# Side-chain swaps in a minibinder against ribonuclease P protein component

The target was the ribonuclease P protein component from a Lentisphaerota bacterium.

Target sequence: MTGTGAHVPDPQACATTASSPPVRCCLPRSVRLTSRQYREVFDAGRSVAGRYMVIWSKPAEGTAHRVGVVTSKRSLHTAVERNRARRLMREAFRLNHHTLRDGVDLILIARSRIVDAGGRAVADDFLAICRRVGLCRKEPGPC

Starting binder sequence: QEELISDEQYEKLKKLNKKREDKLEEMIAKELYSSDNSEYAKILRAFHYGIYLLDKHEELKNQ

In silico complex, binder last:
């Protein structure tokens, strides 16, 4: 009835290990690109334009996903618009990066049309671009 | 926060990136934009990297 003994592991803690490793243990971590990495992606990466953004991508060593977001005054005239665009693009990445292959560097560049978009539309555009360039895992993401 | 370019370099890059943009528009109008056009690709890369540098500089100045 009652669990006793310090040497007996907690069955519920051990039961969670009966399945595959937790999804978080298998997911690549995500970090922001460094200045050097931005240059490397622009120098050697490829770009694809979607409805709301252009994505530059480059395969990278290791498992991490590294991301940068870029806006311009020419495309988005006000600071409010630029800040919103950055937030939308970062959120699109945060919600969907688990679907991506291991080890990729991404730069997301806002197009002016993003001012008219909601978060779902931007996230869908991000995912559609990534599928088109072949950045998504072949199996559904573990999350 | 590390400044990537000086204020003088920022002003020069704005002008240079405008010229790059104009050239890209000209190449589009002449249907010279393709995966096989290495000059288009080089200008496009330089233009987008320039946008990043300008954007980063402006962000640092607004802190």
């Amino acid at each position: 009835m009652t669990g006793t003994g310090a040497h007996v592991p907690d069955p519920q803690a051990c039961a969670t290990t009966a399945s595959s490793p937790p999804v978080r243990c298998c997911l690549p971590r995500s970090v922001r690109l460094t200045s050097r990495q931005y240059r490397e992606v622009f120098d050697a990466g490829r770009s694809v334009a979607g409805r709301y953004m252009v994505i530059w991508s480059k395969p990278a060593e290791g498992t991490a996903h590294r991301v940068g977001v870029v806006t311009s005054k020419r495309s988005l005239h006000t600071a409010v618009e630029r800040n919103r665009a950055r937030r939308l693009m970062r959120e699109a990445f945060r919600l969907n990066h688990h679907t991506l292959r291991d080890g990729v560097d991404l730069i997301l560049i806002a197009r002016s049309r993003i001012v008219d978009a909601g978060g779902r539309a931007v996230a869908d555009d991000f995912l559609a671009i990534c599928r088109r360039v072949g950045l998504c895992r072949k199996e559904p993401g573990p999350c | 926060q590390e400044e990537l370019i000086s204020d003088e370099q920022y002003e020069k890059l704005k002008k240079l990136n405008k010229k790059r943009e104009d050239k890209l528009e000209e190449m589009i109008a002449k249907e010279l934009y393709s995966s096989d056009n290495s000059e288009y690709a080089k200008i496009l890369r330089a233009f987008h990297y320039g946008i990043y540098l300008l954007d980063k500089h402006e962000e640092l100045k607004n802190q």

All structures and binding effects described here were computed, and none has been tested by experiment.

## Leu4Asp

The first candidate put aspartate in place of Leu4, a binder loop residue that rested against the target's Ser35. Predicted binding was greatly reduced, and the binder could not be placed reliably. A short, charged side chain was probably a poor substitute for leucine's nonpolar packing.

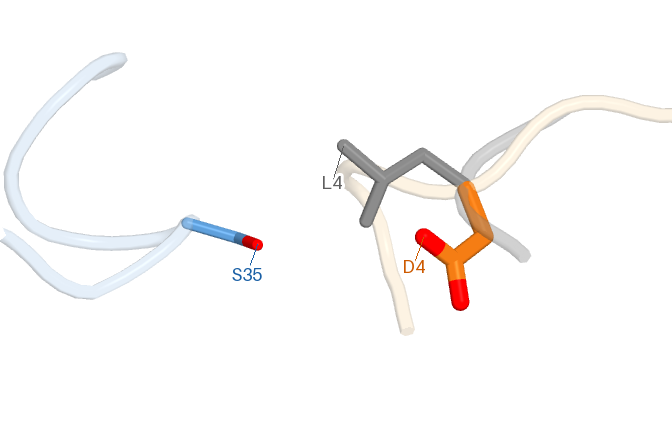
Leu4Asp overlaid on the earlier pose near Ser35, with the old side chain gray, the new one orange and the target blue. The close-ups each come from a single predicted structure, whose polar contacts are dashed; a bond that most other predictions lack is treated as absent in the text.

## Glu59Gln

Glu59, in the binder's second helix, had no consistent target contact. Swapping it for glutamine sharply reduced predicted binding and left the pose uncertain. Glutamine is similar in size but neutral, so charge may have mattered, although the contacts did not explain the loss.

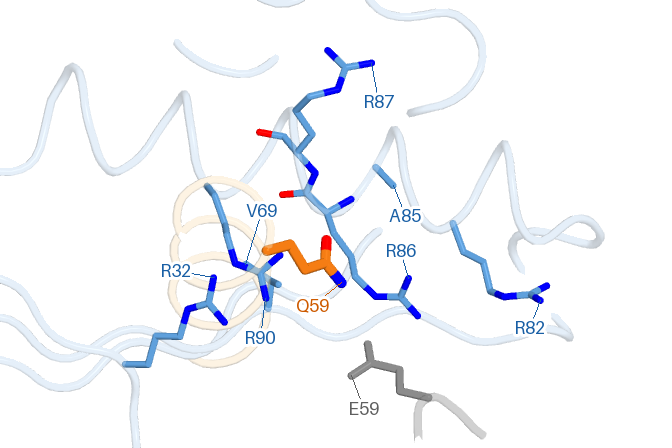
Glu59Gln overlaid on the earlier pose, with target residues including Arg82, Arg86 and Arg90.

## Arg45Thr

Threonine replaced Arg45 of the second helix, which hydrogen-bonded to the target backbone at Phe42, Asp43 and Gly45 and lay against target Trp56. Predicted binding fell steeply, and no dependable complex emerged. Threonine was probably too short to reach those polar partners.

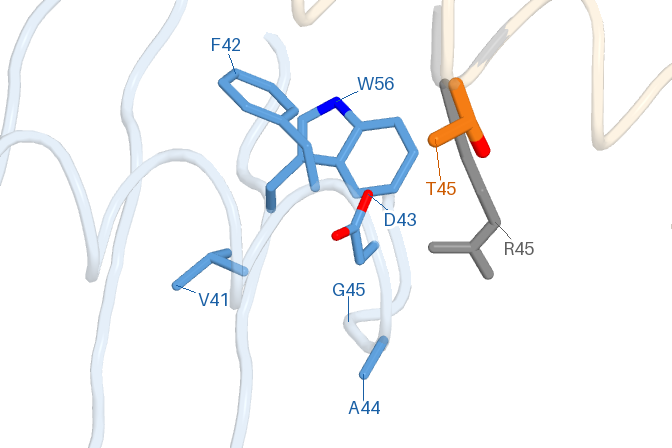
Arg45Thr overlaid on the earlier pose, near target Phe42, Asp43, Gly45 and Trp56.

## Arg45Leu

The same arginine, with its backbone bonds and Trp56 contact, was next swapped for leucine. The result was a large reduction in predicted binding, with no clear placement of the binder. Leucine suits helices, but its side chain cannot form hydrogen bonds, which suggested that this site needed a polar tip.

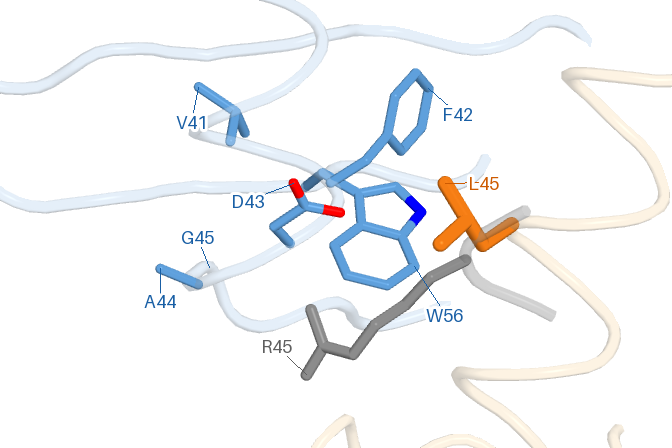
Arg45Leu beside target Phe42, Asp43, Gly45 and Trp56.

## Glu59Ala

Binder Glu59, still without a regular partner on the target, was trimmed to alanine. Predicted binding was strongly reduced. Alanine made no lasting contact either, but the binder shifted and its Ile51 lost touch with target Val70. The negative charge may have helped orient the binder on this basic target.

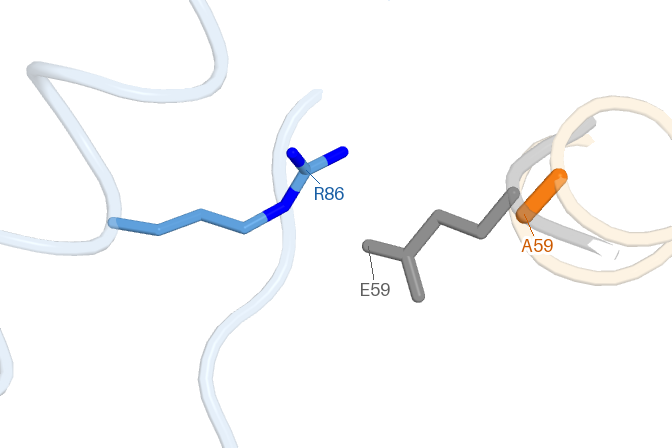
Glu59Ala shown with target Arg86.

## Tyr52Glu

Tyr52, in the second helix, hydrogen-bonded to target Ser35 and nestled against Tyr38, Phe42 and Val70. With glutamate in its place, predicted binding dropped severely. No trustworthy pose was found, plausibly because a charge had replaced an aromatic ring on a largely hydrophobic patch.

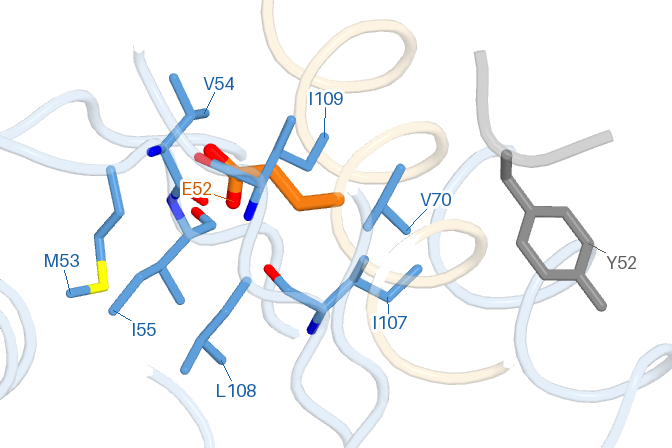
Tyr52Glu overlaid on the earlier pose, with target residues including Val54, Val70 and Ile109.

## Ile51Met

Methionine replaced Ile51, a second-helix residue that touched target Val70. Predicted binding improved. Met51 kept that contact and also reached target Ser72, so its longer, more flexible chain probably fitted the surface better. This candidate became the best design so far.

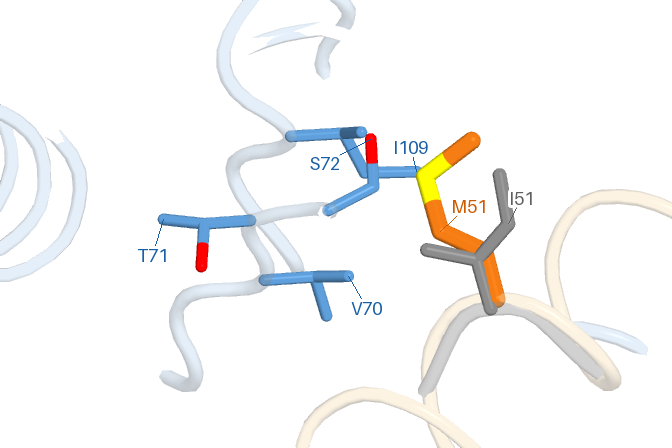
Ile51Met among target Val70, Thr71, Ser72 and Ile109.

## Lys18Arg

With Met51 carried forward, arginine replaced Lys18, which lay against target Arg74 from the binder's first helix. Predicted binding was greatly reduced, and the binder's position became uncertain. Both side chains are positive, but the bulkier arginine may have been harder to accommodate beside another arginine.

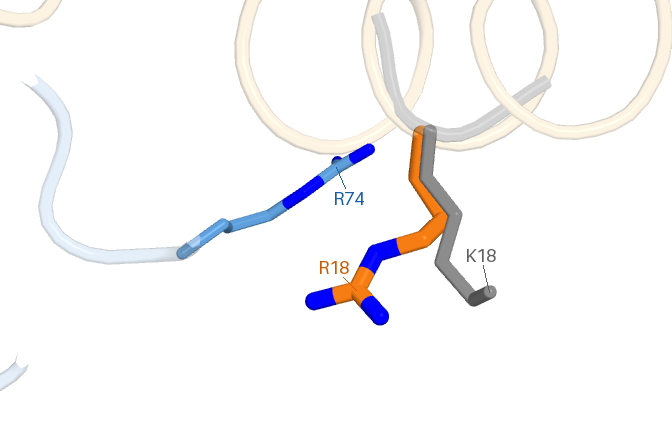
Lys18Arg overlaid on the earlier pose, with target Arg74.

## Glu31Gly

Glu31, a binder loop residue with no persistent target contact, was swapped for glycine. This improved predicted binding. Glycine did not engage the target either, so contacts offered no explanation, though its backbone freedom may have eased the loop's shape. The best design so far now carried Met51 and Gly31.

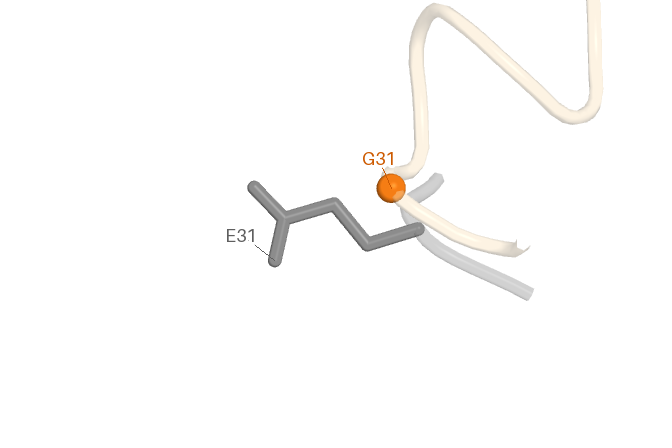
Glu31Gly, with no target residue near enough to be drawn.

## Glu2Ile

In the binder's N-terminal loop, isoleucine replaced Glu2, which only grazed target Ser35. Predicted binding was essentially unchanged. Ile2 formed no regular contact, suggesting that the original one had contributed little, and the swap was not kept.

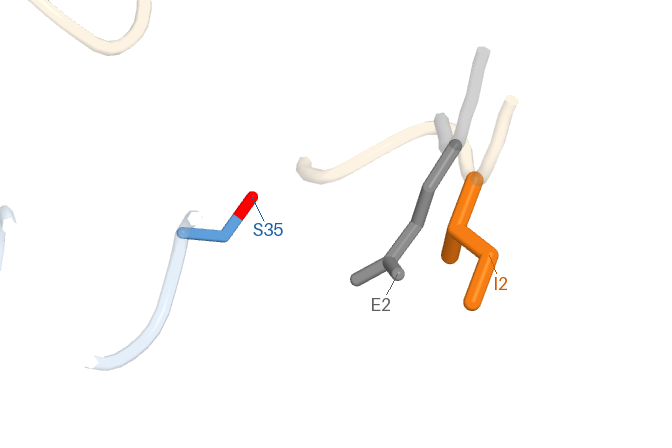
Glu2Ile shown with target Ser35.

## Tyr52Val

Valine was tried in place of binder Tyr52, the partner of target Ser35, Tyr38, Phe42 and Val70. Predicted binding fell sharply. Val52 still touched the three hydrophobic residues but could not hydrogen-bond to Ser35.

Elsewhere, binder Met51 lost its contacts with Val70 and Ser72, and binder Arg45 lost its bond to the Asp43 backbone, while binder Glu3 gained a contact with Ser35. Together with the glutamate result, this suggested that the site needed tyrosine's large ring, its hydroxyl, or both.

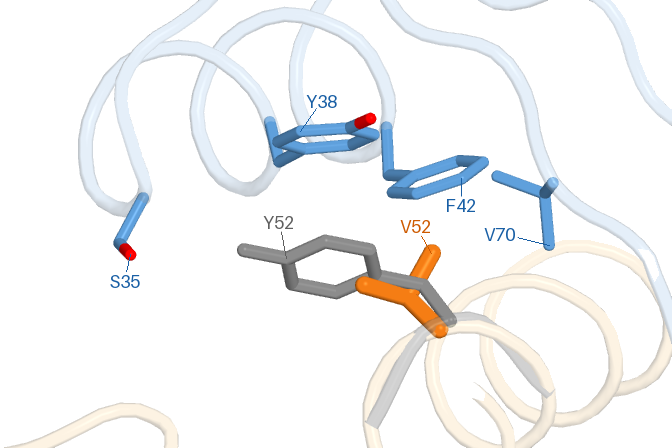
Tyr52Val among target Ser35, Tyr38, Phe42 and Val70.

## Ser38Pro

The binder's Ser38, in a loop without sustained target contact, became proline. Predicted binding stayed about level. Pro38 found no partner, although binder Glu21 gained packing against target Arg74. The loop apparently tolerated a more rigid residue without benefiting, and serine was retained.

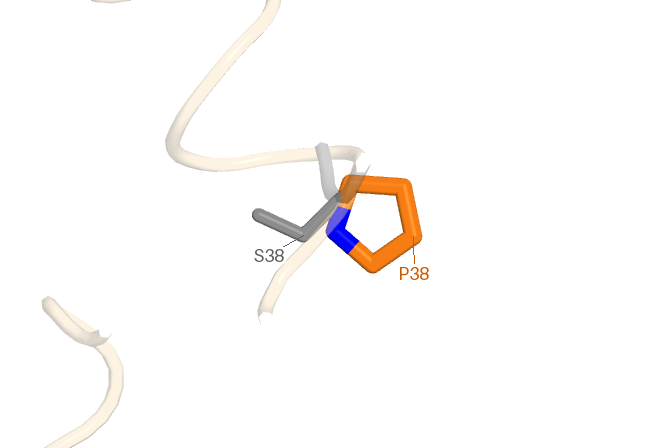
Ser38Pro, with no target residue close enough to appear.

## Arg45Gln

Glutamine replaced binder Arg45, which touched Trp56 and bonded to the target backbone at Phe42, Asp43 and Gly45. There was little change in predicted binding. Gln45 lay against Phe42 and Trp56 and hydrogen-bonded to Asp43. Unlike threonine and leucine, tried on the starting design, glutamine combines reach with a polar tip, which probably let it substitute. The best design so far kept arginine.

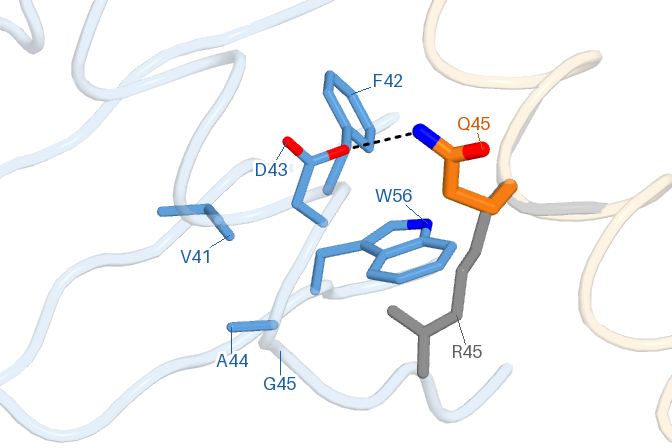
Arg45Gln beside target Phe42, Asp43, Gly45 and Trp56.

## Glu58Phe

Glu58, late in the second helix, leaned on target Lys73. Swapping it for phenylalanine left predicted binding about the same. The ring also rested on Lys73, implying that this contact did not require a negative charge. The swap was not carried forward.

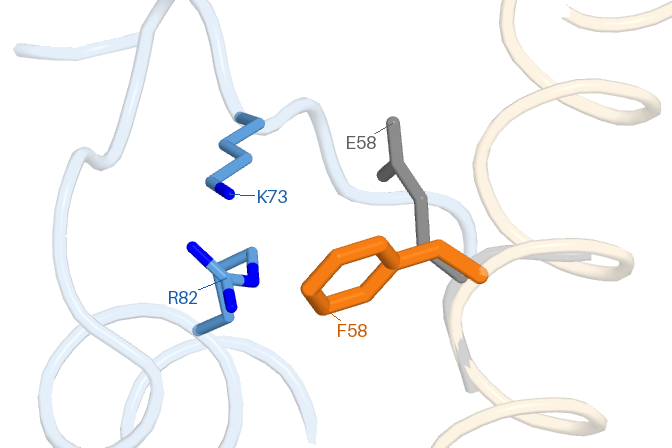
Glu58Phe near target Lys73 and Arg82.

## His48Phe

Phenylalanine replaced His48 of the second helix, which sat against target Phe42, Trp56 and Ile109 and hydrogen-bonded to Trp56. Predicted binding was heavily reduced.

Phe48 touched the same residues but lacked the hydrogen bond. The pose moved, and binder Arg45 lost its Trp56 contact and its backbone bonds to Phe42 and Asp43. Histidine's smaller, polar ring probably held this region in register in a way that hydrophobic packing alone could not.

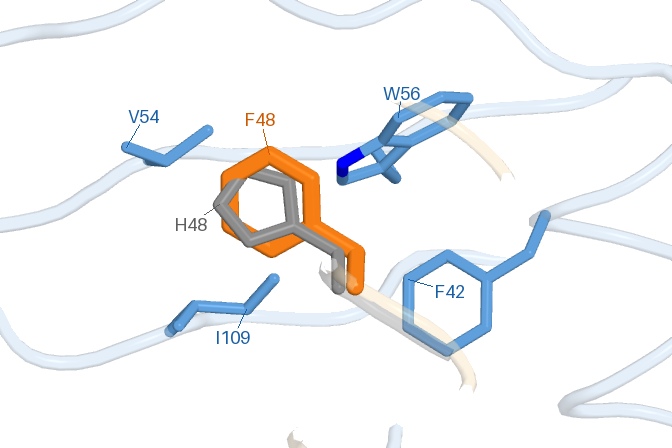
His48Phe among target Phe42, Val54, Trp56 and Ile109.

## Glu59Ala alongside Met51 and Gly31

Alanine was tried again at binder position 59, where glutamate in the best design so far now touched target Arg86 and formed a salt bridge with it. Predicted binding was reduced. Ala59 had no stable contact, while binder Glu3 gained packing against target Ser35 and binder Lys56 hydrogen-bonded to that serine. These additions apparently did not make up for the lost charge pair.

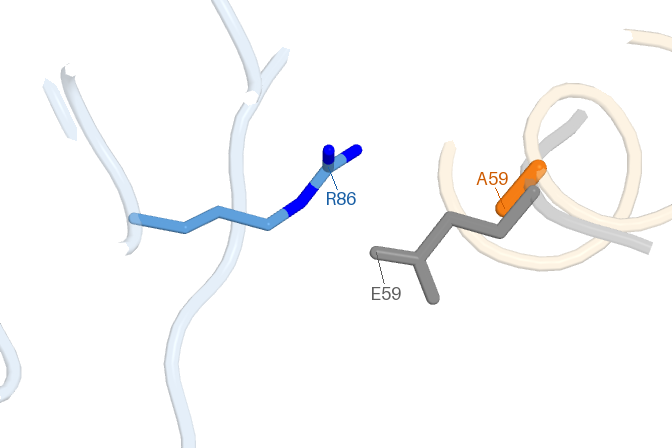
Glu59Ala in the Met51 and Gly31 design, with target Arg86.

## Leu4His

Histidine replaced Leu4, the binder loop residue lying against target Ser35. The swap reduced predicted binding. His4 did not maintain the contact, and as with aspartate, a more polar side chain seemed less suited to this spot than leucine.

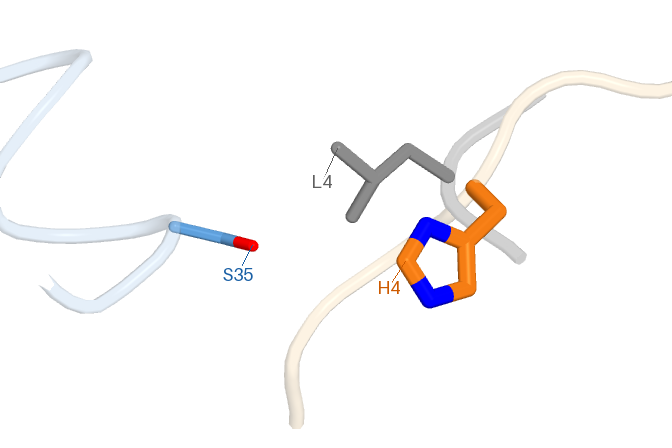
Leu4His shown with target Ser35.

## The design with Ile51Met and Glu31Gly

The best design overall carried Ile51Met and Glu31Gly. Its predicted binding was greatly improved over the start, and its interface was modeled with confidence.

Final binder sequence: QEELISDEQYEKLKKLNKKREDKLEEMIAKGLYSSDNSEYAKILRAFHYGMYLLDKHEELKNQ

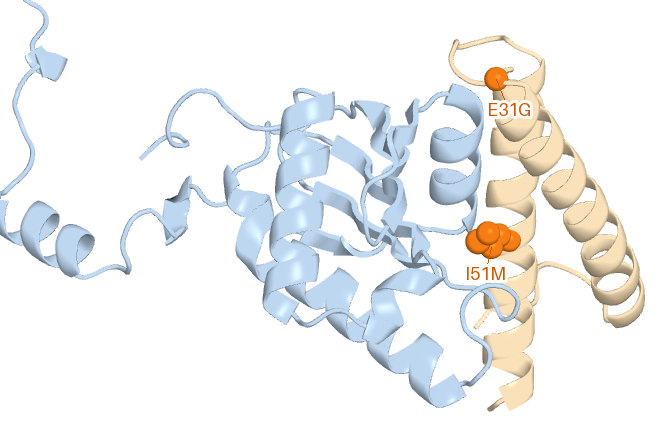
The whole final complex, with the target pale blue, the binder pale orange and the changed side chains as orange spheres.

## What this target wants from a binder

The predictions favored an interface carried by the binder's second helix, mixing packing with well-placed hydrogen bonds. His48 supplied both at target Trp56, while Tyr52 covered target Tyr38, Phe42 and Val70 and bonded to Ser35. Position 45 suited a long, polar side chain, either arginine or glutamine. Position 51 favored flexible methionine against target Val70 and Ser72.

The models also preferred acidic Glu59 facing target Arg86, nonpolar Leu4 at target Ser35, and glycine at loop position 31. Binder Glu21, Leu44, Tyr49 and Asp55 made contacts too, but were never varied.

The swaps to avoid, by these predictions, were those that removed side-chain hydrogen bonding at 45 or 48, put a short residue at 45, gave up tyrosine at 52, neutralized 59, made position 4 polar, or placed arginine at 18 beside target Arg74.